# Substitutions in a minibinder against a halobacterial phosphoesterase

The target is a phosphoesterase from Halobacteria, possibly one domain of the full protein: MELAIISDTHVPGRASGLPDWVRERVEAADYVVHAGDFETPSVVDQVRSLAGGSFTGVRGNIDGTDIDLPEVATVECDGVEFVVTHGTGDRIGYEDRVAAAVKEHGRPDAVGIAGHTHEAMDEVHDGVRLLNPGSATGADPATETTMMTATIADGDIDVTLHREDGW

The starting design is a minibinder of 82 residues: HLRNLNPEERRELDRDIRNFEFLARNFVRDQTEYLRGYRRARESGRMSEEELEAFRRWIEAEYWDGVRALRYSMREILAVIR

Folding the sequences together gives this model.
């Protein structure tokens, strides 16, 4: 199973749309996660359509009440549980805040997916693996467009960070 | 020009006002928290000037995102009541 992980798209305020290489990876994936900051409901619909309906999204700090998504979601992919949360709040303490949300909402071995900082991350904090794909559109202060893919099989996960040139 | 609102337009306006209030409340809370976080980071001496500059740029980017969200929300309201 291949999971596409994107976040912080900020369309149309920061970008006119998803880069072509991001769209292609989203379309090719078996399932798509978006960790928040879509900006508009139409972008939610666009990502859901590209994913063929195999989609989990959460609301970020700039997503209004017209974006009908939860603040926290869980999804299981081939024996791996993910807890998805945007990580809204102060940049100081971000990792602790996201790890705490994973522990609250997921199983002990759940992996966290977050956004908010626009900085790609794959680190372990307080015994929890945390993934942040960065900004799929390169929204400031990001210096590049990034996303992640995860290959998942029988409880094993292999995460790859992709940068602007379409890896 | 102003006109009387039909029931559907009244419901739309109510939703748009609630959305504006939600965004405004979050904007003030978030920006206040970020600025306090910056002060703590600067006073700690644990961040380089380059890291502090990146933090300032991040705060400014979050500020303008919030302003755009509020501006968009207000435009939706004005479209209903015009």
């Amino acid at each position: 199973m291949e999971l596409a992980i994107i976040s912080d798209t900020h369309v149309p305020g920061r970008a006119s749309g998803l880069p072509d290489w991001v769209r292609e990876r989203v379309e090719a994936a078996d399932y798509v996660v978006h960790a928040g900051d879509f900006e508009t409901p139409s972008v939610v619909d666009q990502v859901r359509s590209l994913a063929g309906g195999s989609f989990t999204g959460v609301r970020g700090n700039i997503d209004g009440t017209d974006i009908d998504l939860p603040e926290v979601a869980t999804v299981e992919c081939d024996g791996v549980e993910f807890v998805v949360t945007h990580g809204t709040g102060d940049r100081i303490g971000y990792e602790d805040r996201v790890a705490a949300a994973v522990k609250e909402h997921g199983r002990p071995d759940a992996v966290g997916i977050a956004g908010h900082t626009h900085e790609a991350m794959d680190e372990v904090h307080d015994g929890v693996r945390l993934l942040n794909p960065g900004s799929a559109t390169g929204a400031d202060p990001a210096t590049e467009t990034t996303m992640m893919t995860a290959t998942i099989a029988d409880g094993d996960i292999d995460v790859t960070l992709h940068r602007e040139d379409g890896w | 020009h102003l006109r009387n609102l039909n029931p559907e337009e009244r419901r739309e306006l109510d939703r748009d006002i609630r959305n504006f209030e939600f965004l405004a409340r979050n904007f003030v809370r978030d920006q206040t928290e970020y600025l306090r976080g910056y002060r703590r980071a600067r006073e700690s001496g644990r961040m380089s000037e380059e890291e502090l500059e990146a933090f300032r740029r991040w705060i400014e980017a979050e500020y303008w995102d919030g302003v755009r969200a509020l501006r968009y929300s207000m435009r939706e309201i004005l479209a209903v009541i015009r």

All structures and binding effects here are computational predictions, with no experimental measurements behind them.

## The site

The binder lays two helices across the target's loops. On helix 1, N19, F22 and L23 meet target G64 and T65, while E33, Y34 and R40 gather around target D90. On helix 2, F55 rests against target R91 and I92, and W58 against target H116 and P141. Farther along, binder A61, E62, D65 and R68 face a largely polar patch that includes target H10, R14 and N61.

Each mutant is built on the current lead, the best design so far, and compared with it. The starting design holds that role first.

## G37→Y + W58→S

Modeling suggests that G37→Y + W58→S loosens binding relative to the starting design. Binder G37, on helix 1, only grazes target D90 and I92, whereas W58 lies against target H116 and P141. The mutant cannot be placed reliably on the target. Crowding by the tyrosine and loss of the tryptophan ring are both plausible causes, but this pair cannot separate them. Neither substitution is kept.

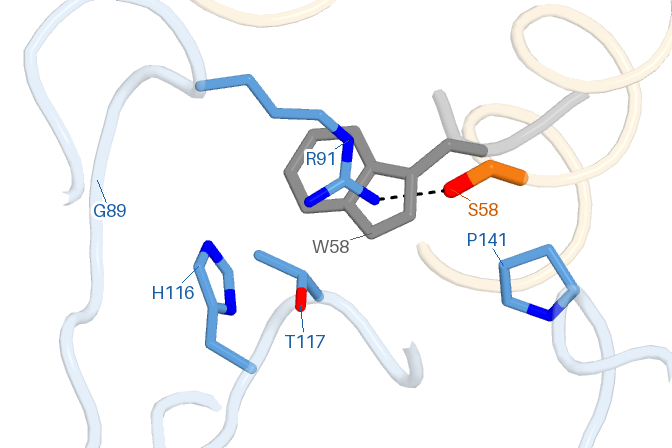
W58→S near target G89, R91, H116, T117 and P141, with the old side chain in gray, the new one in orange and target residues in blue. Each close-up shows one of several predicted models, with close polar atoms joined by dashes; the description keeps to bonds found in a majority of the models.

## F55→Y

F55→Y likely makes the design a far tighter binder. The phenylalanine sits against target R91 and I92. Tyrosine keeps the I92 contact and both touches and hydrogen-bonds to target D90, suggesting that its hydroxyl suits the carboxylate while its ring still covers nonpolar surface.

Nearby, binder Y34 gains a hydrogen bond to the backbone of target G89, and W58 reaches target D90, although binder R40 loses its salt bridge to that aspartate. This mutant becomes the current lead.

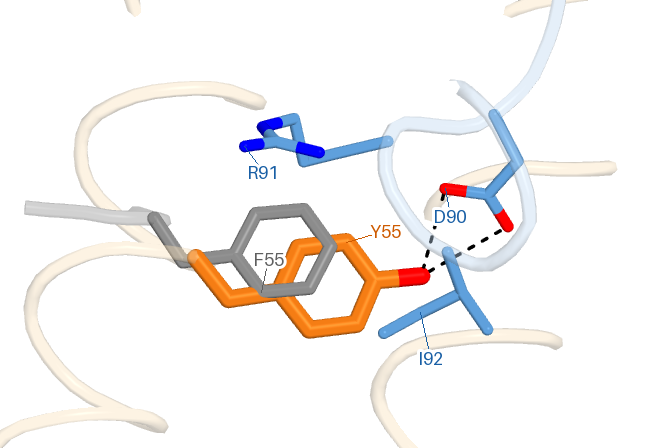
F55→Y beside target D90, R91 and I92.

## W58→S

With W58→S alone, predicted binding is sharply down against the current lead. The tryptophan spans target D90, R91, H116 and P141, and without it the model finds no dependable arrangement of the complex. Serine is presumably much too small to bridge these loops. W58 stays.

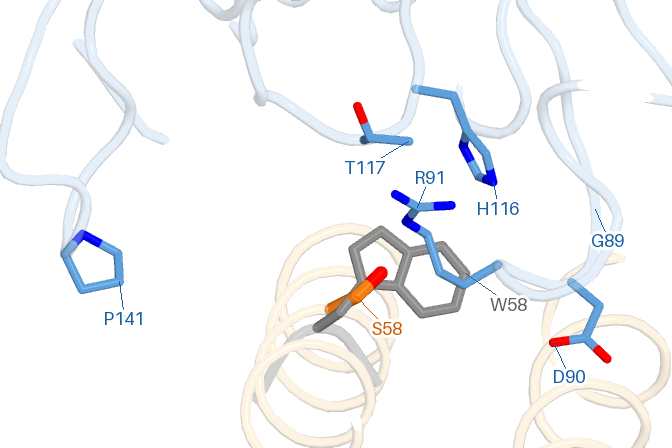
W58→S among target G89, D90, R91, H116, T117 and P141.

## Y34→R

The model suggests that Y34→R greatly loosens binding. This helix 1 tyrosine lies over target G89 and D90 and hydrogen-bonds to the G89 backbone. Arginine could in principle pair with the aspartate, but the mutant yields no trustworthy complex. A flexible, charged chain is probably a poor replacement for the flat ring and its hydroxyl, and the current lead keeps Y34.

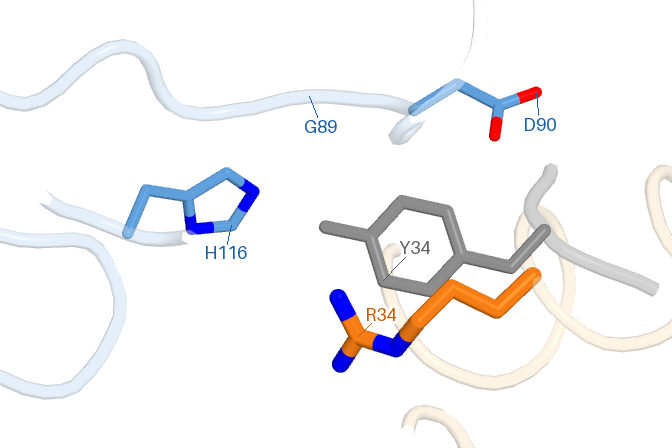
Y34→R near target G89, D90 and H116.

## L23→D

L23→D is predicted to make a far looser binder. Leucine on helix 1 covers target G64, whereas aspartate finds no lasting partner. Binder N19 also loses its contact with target G64 and its hydrogen bonds to target T65. A carboxylate is costly to shield from water, which may explain why this stretch of the interface lets go. The substitution is dropped.

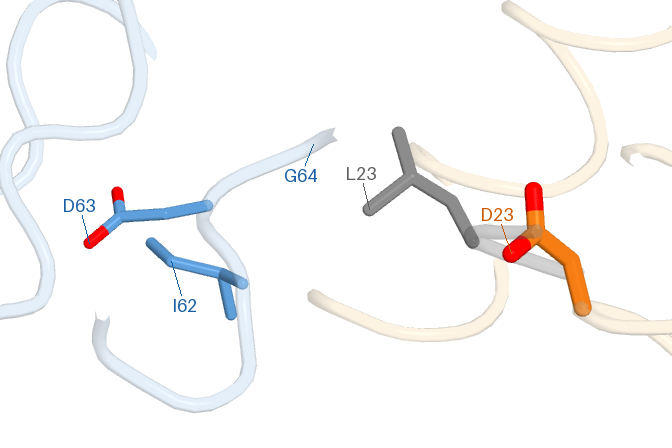
L23→D beside target I62, D63 and G64.

## F22→N

F22→N on the binder brings computed binding down. One residue away from L23, the phenylalanine covers target G64 and T65, while asparagine only brushes T65. Glycine leaves a loop's backbone accessible to a broad ring, and the smaller amide probably cannot cover that surface. F22 is retained.

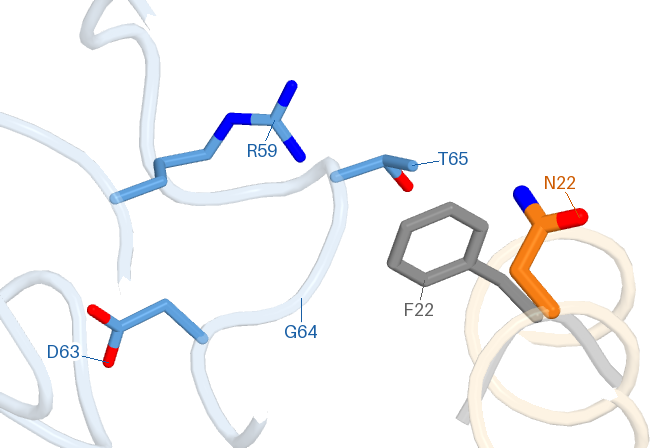
F22→N near target R59, D63, G64 and T65.

## Y55→E

The modeled complex suggests that Y55→E weakens binding. Glutamate still lies along target R91 and I92, but it replaces the hydrogen bond to target D90 with a close approach of two negative charges. Binder Y34 also loses its bond to target G89, and W58 its contact with target D90. Repulsion is a reasonable explanation, and Y55 stays.

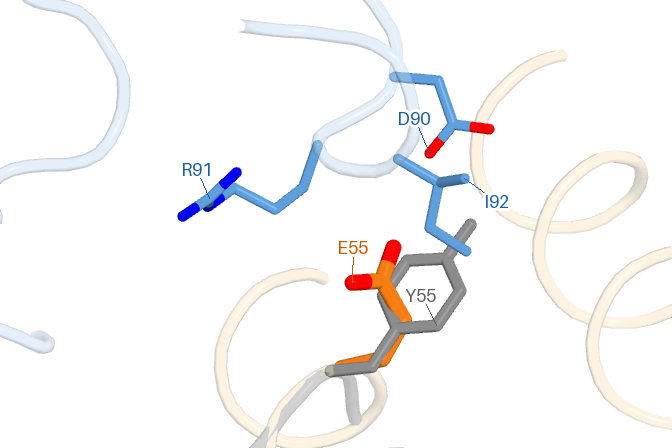
Y55→E beside target D90, R91 and I92.

## D65→H

D65→H is expected to make the binder neither tighter nor looser. In the current lead, this helix 2 aspartate rests against target H10. Histidine hydrogen-bonds to target H10 and the D140 backbone and also reaches target I62 and H118, while binder R68 gains a salt bridge to target E39. The richer contacts do not explain the flat result, a reminder that added interactions need not yield a net gain. D65 is kept.

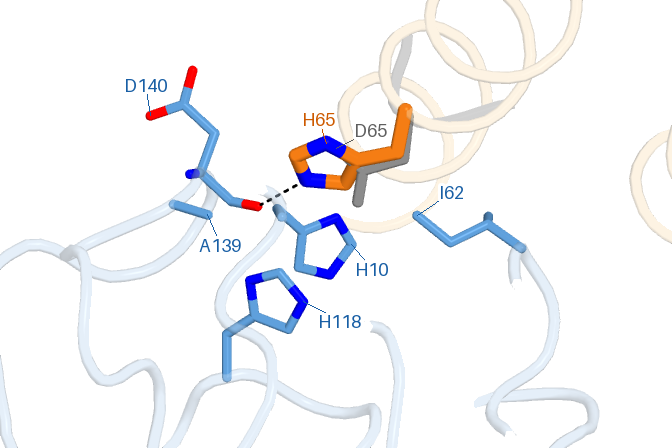
D65→H among target H10, I62, H118, A139 and D140.

## Y55→K

With Y55→K, predicted binding falls steeply. Lysine might seem a natural partner for target D90, but no reliable bound structure emerges. The tyrosine both bonds to that aspartate and leans on target I92. Since either charge fares worse here, as does phenylalanine, the position appears to favor a ring and a hydroxyl together. The current lead is unchanged.

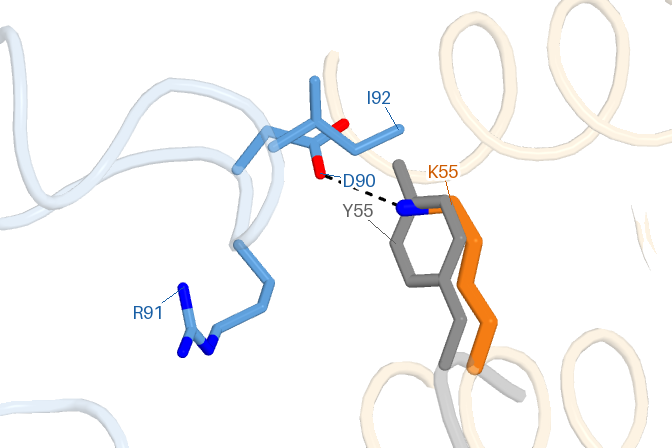
Y55→K next to target D90, R91 and I92.

## W58→E + R68→N

Modeling suggests that W58→E + R68→N, both on helix 2, greatly loosens binding. Beforehand, W58 contacts target D90, R91, H116 and P141, while R68 hardly reaches target E39. The mutant's placement is too uncertain to read contacts from. Given the result for W58→S alone, losing the tryptophan is the likelier cause, though this pair isolates neither change. The mutant is set aside.

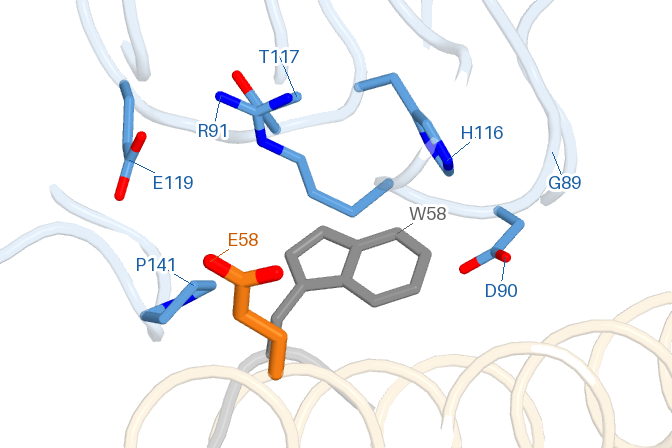
W58→E with nearby target residues, including D90, R91, H116, E119 and P141.

## L23→W

L23→W likely makes a looser binder than the current lead. Where leucine touches only target G64, tryptophan spreads across target N61 through G64. Contacts shift elsewhere too: binder W58 gains a hydrogen bond to the target H116 backbone and binder E62 a salt bridge to target R14, but Y34 loses its bond to target G89 and binder A61 leaves target D140. The bulky ring may push the binder into a less favorable seating. L23 stays.

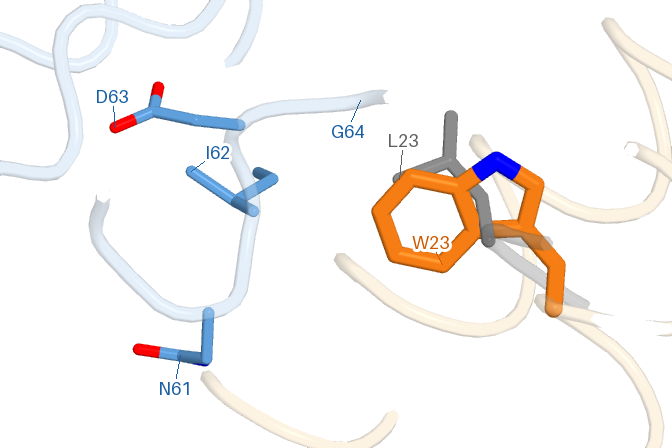
L23→W along target N61, I62, D63 and G64.

## E62→Q + R68→D

E62→Q + R68→D on helix 2 brings predicted binding up. Glutamine preserves the glutamate's hydrogen bond to target N61 while shedding its charge. At binder position 68, a glancing contact with target E39 gives way to aspartate resting on target G13.

Removing a negative charge against an acidic target could help, as could removing a positive one near target R14, but the credit cannot be divided. Both substitutions pass into the current lead.

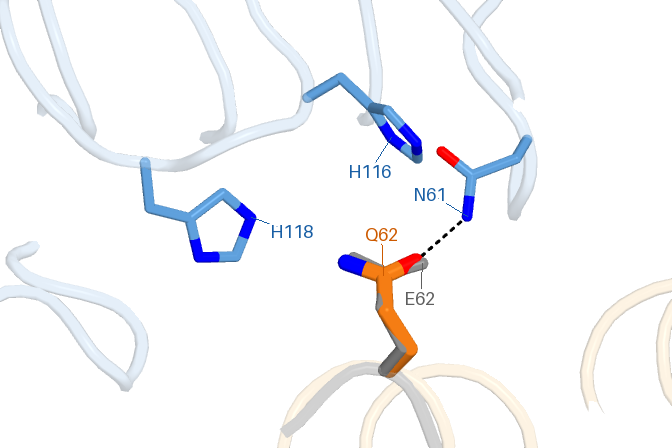
E62→Q near target N61, H116 and H118.

## N19→Y + W58→S

The model suggests that N19→Y + W58→S severely weakens binding. In the current lead, N19 hydrogen-bonds to both the backbone and side chain of target T65, and W58 nestles among target D90, R91, H116, T117 and P141. The mutant has no convincing bound arrangement. Because W58→S is already very damaging alone in an earlier lead, little can be concluded about N19→Y. Neither is carried forward.

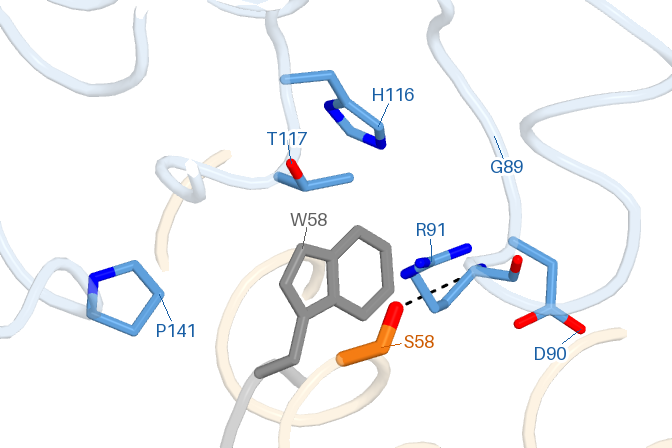
W58→S beside target G89, D90, R91, H116, T117 and P141.

## D65→S + Y72→F

D65→S + Y72→F is expected to leave binding about as tight as before. Serine hydrogen-bonds to target H10, which the aspartate rests against. Farther along helix 2, phenylalanine sits on target T40 just as tyrosine does. The charge at 65 and the hydroxyl at 72 seem dispensable, unless opposing effects cancel. The current lead keeps D65 and Y72.

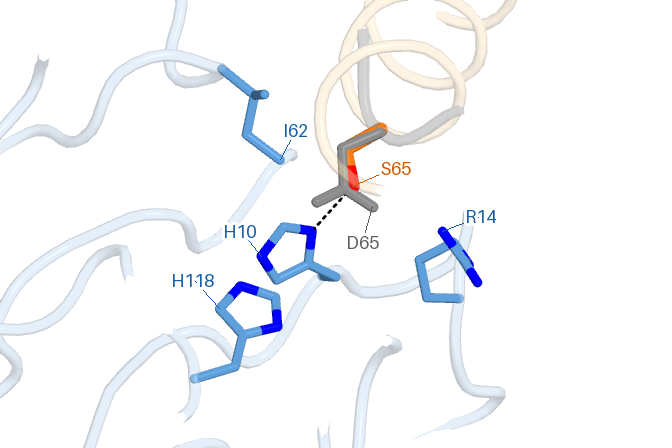
D65→S among target H10, R14, I62 and H118.

## L23→M + M47→A

With L23→M + M47→A, computed binding goes down. Methionine at 23 preserves the contact with target G64, but alanine at 47, in the binder's loop, loses the hold on target I92. Binder F22 also slips off target G64, and W58 off target P141. Reduced nonpolar contact probably accounts for the decline, though either substitution could contribute. Both are dropped.

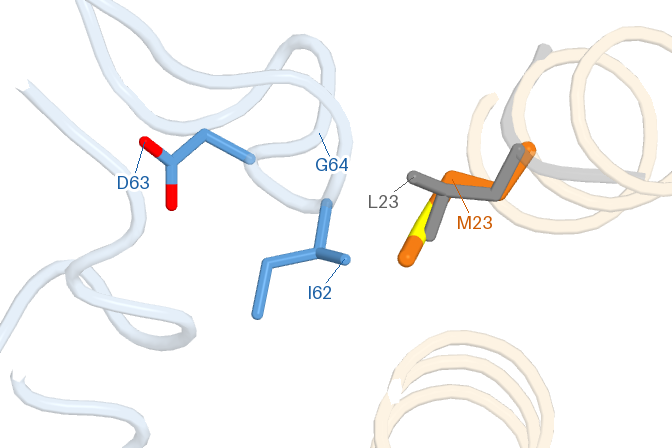
L23→M beside target I62, D63 and G64.

## E33→D

The modeled complex suggests that E33→D leaves binding essentially unchanged. Either acid on helix 1 only skims target D90, so shortening the side chain probably matters little. A salt bridge appears between binder D68 and target R14 without evident benefit. E33 remains.

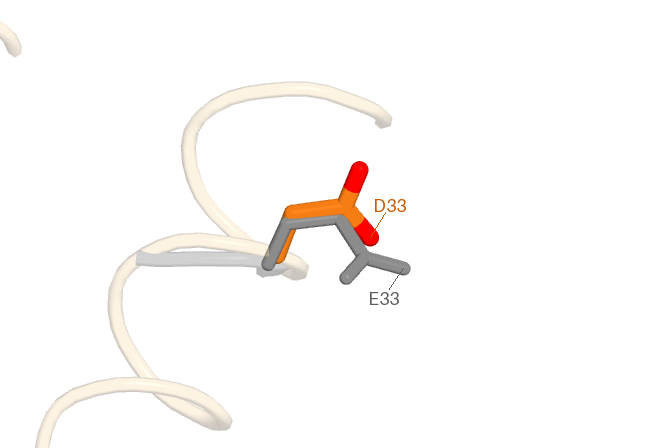
E33→D, with no target residue close enough to be drawn.

## D68→N

D68→N likely makes a tighter binder than the current lead. Asparagine keeps the aspartate's contact with target G13 and adds a hydrogen bond to that glycine's backbone. An amide can donate a hydrogen bond to a backbone carbonyl, which a carboxylate cannot, and this plausibly explains the gain even though binder E33 now sits near the like charge of target D90. The substitution is kept.

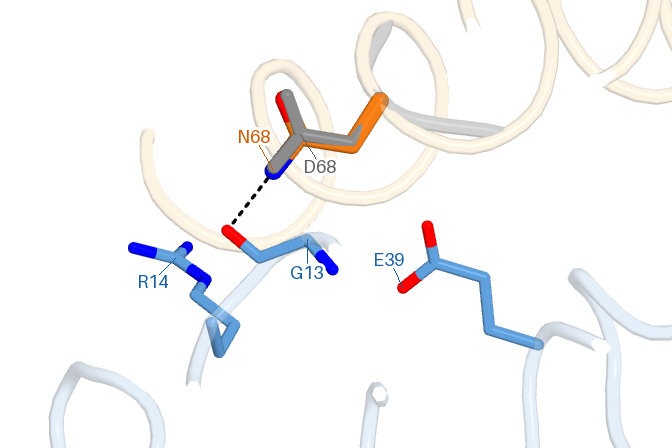
D68→N near target G13, R14 and E39.

## The final design

The best design of the series differs from the start by F55→Y + E62→Q + R68→N. It is predicted to bind far better, and its interface is modeled with confidence.

Its sequence is: HLRNLNPEERRELDRDIRNFEFLARNFVRDQTEYLRGYRRARESGRMSEEELEAYRRWIEAQYWDGVNALRYSMREILAVIR

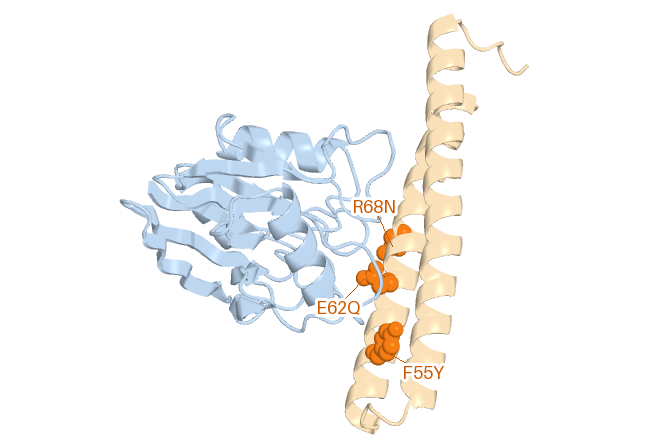
The whole final complex, with the target in pale blue, the binder in pale orange and the side chains that differ from the start as orange spheres.

## What this target wants from a binder

The predictions favor an aromatic cluster around the target loop from G89 to I92. Binder Y34 bonds to the backbone of target G89, Y55 bonds to target D90 while covering I92, and W58 links that loop to target H116, T117 and P141. Small or charged replacements in this cluster fare poorly, even positive ones beside target D90. Binder M47 adds contact with target I92, though its contribution is not isolated.

At target G64 and T65, the models prefer nonpolar side chains of a fitting size: a ring at binder position 22, and leucine over either aspartate or tryptophan at 23. Binder N19 supplies hydrogen bonds alongside them.

Along the polar patch, the favored design uses neutral amides, with binder Q62 at target N61 and binder N68 at the target G13 backbone, although only the latter is supported by a single substitution. Binder positions 33, 65 and 72 tolerate the changes tried. Overall, the predictions argue against removing the central rings, placing an acid at binder position 23 or 55, or adding bulk merely to touch more of the target.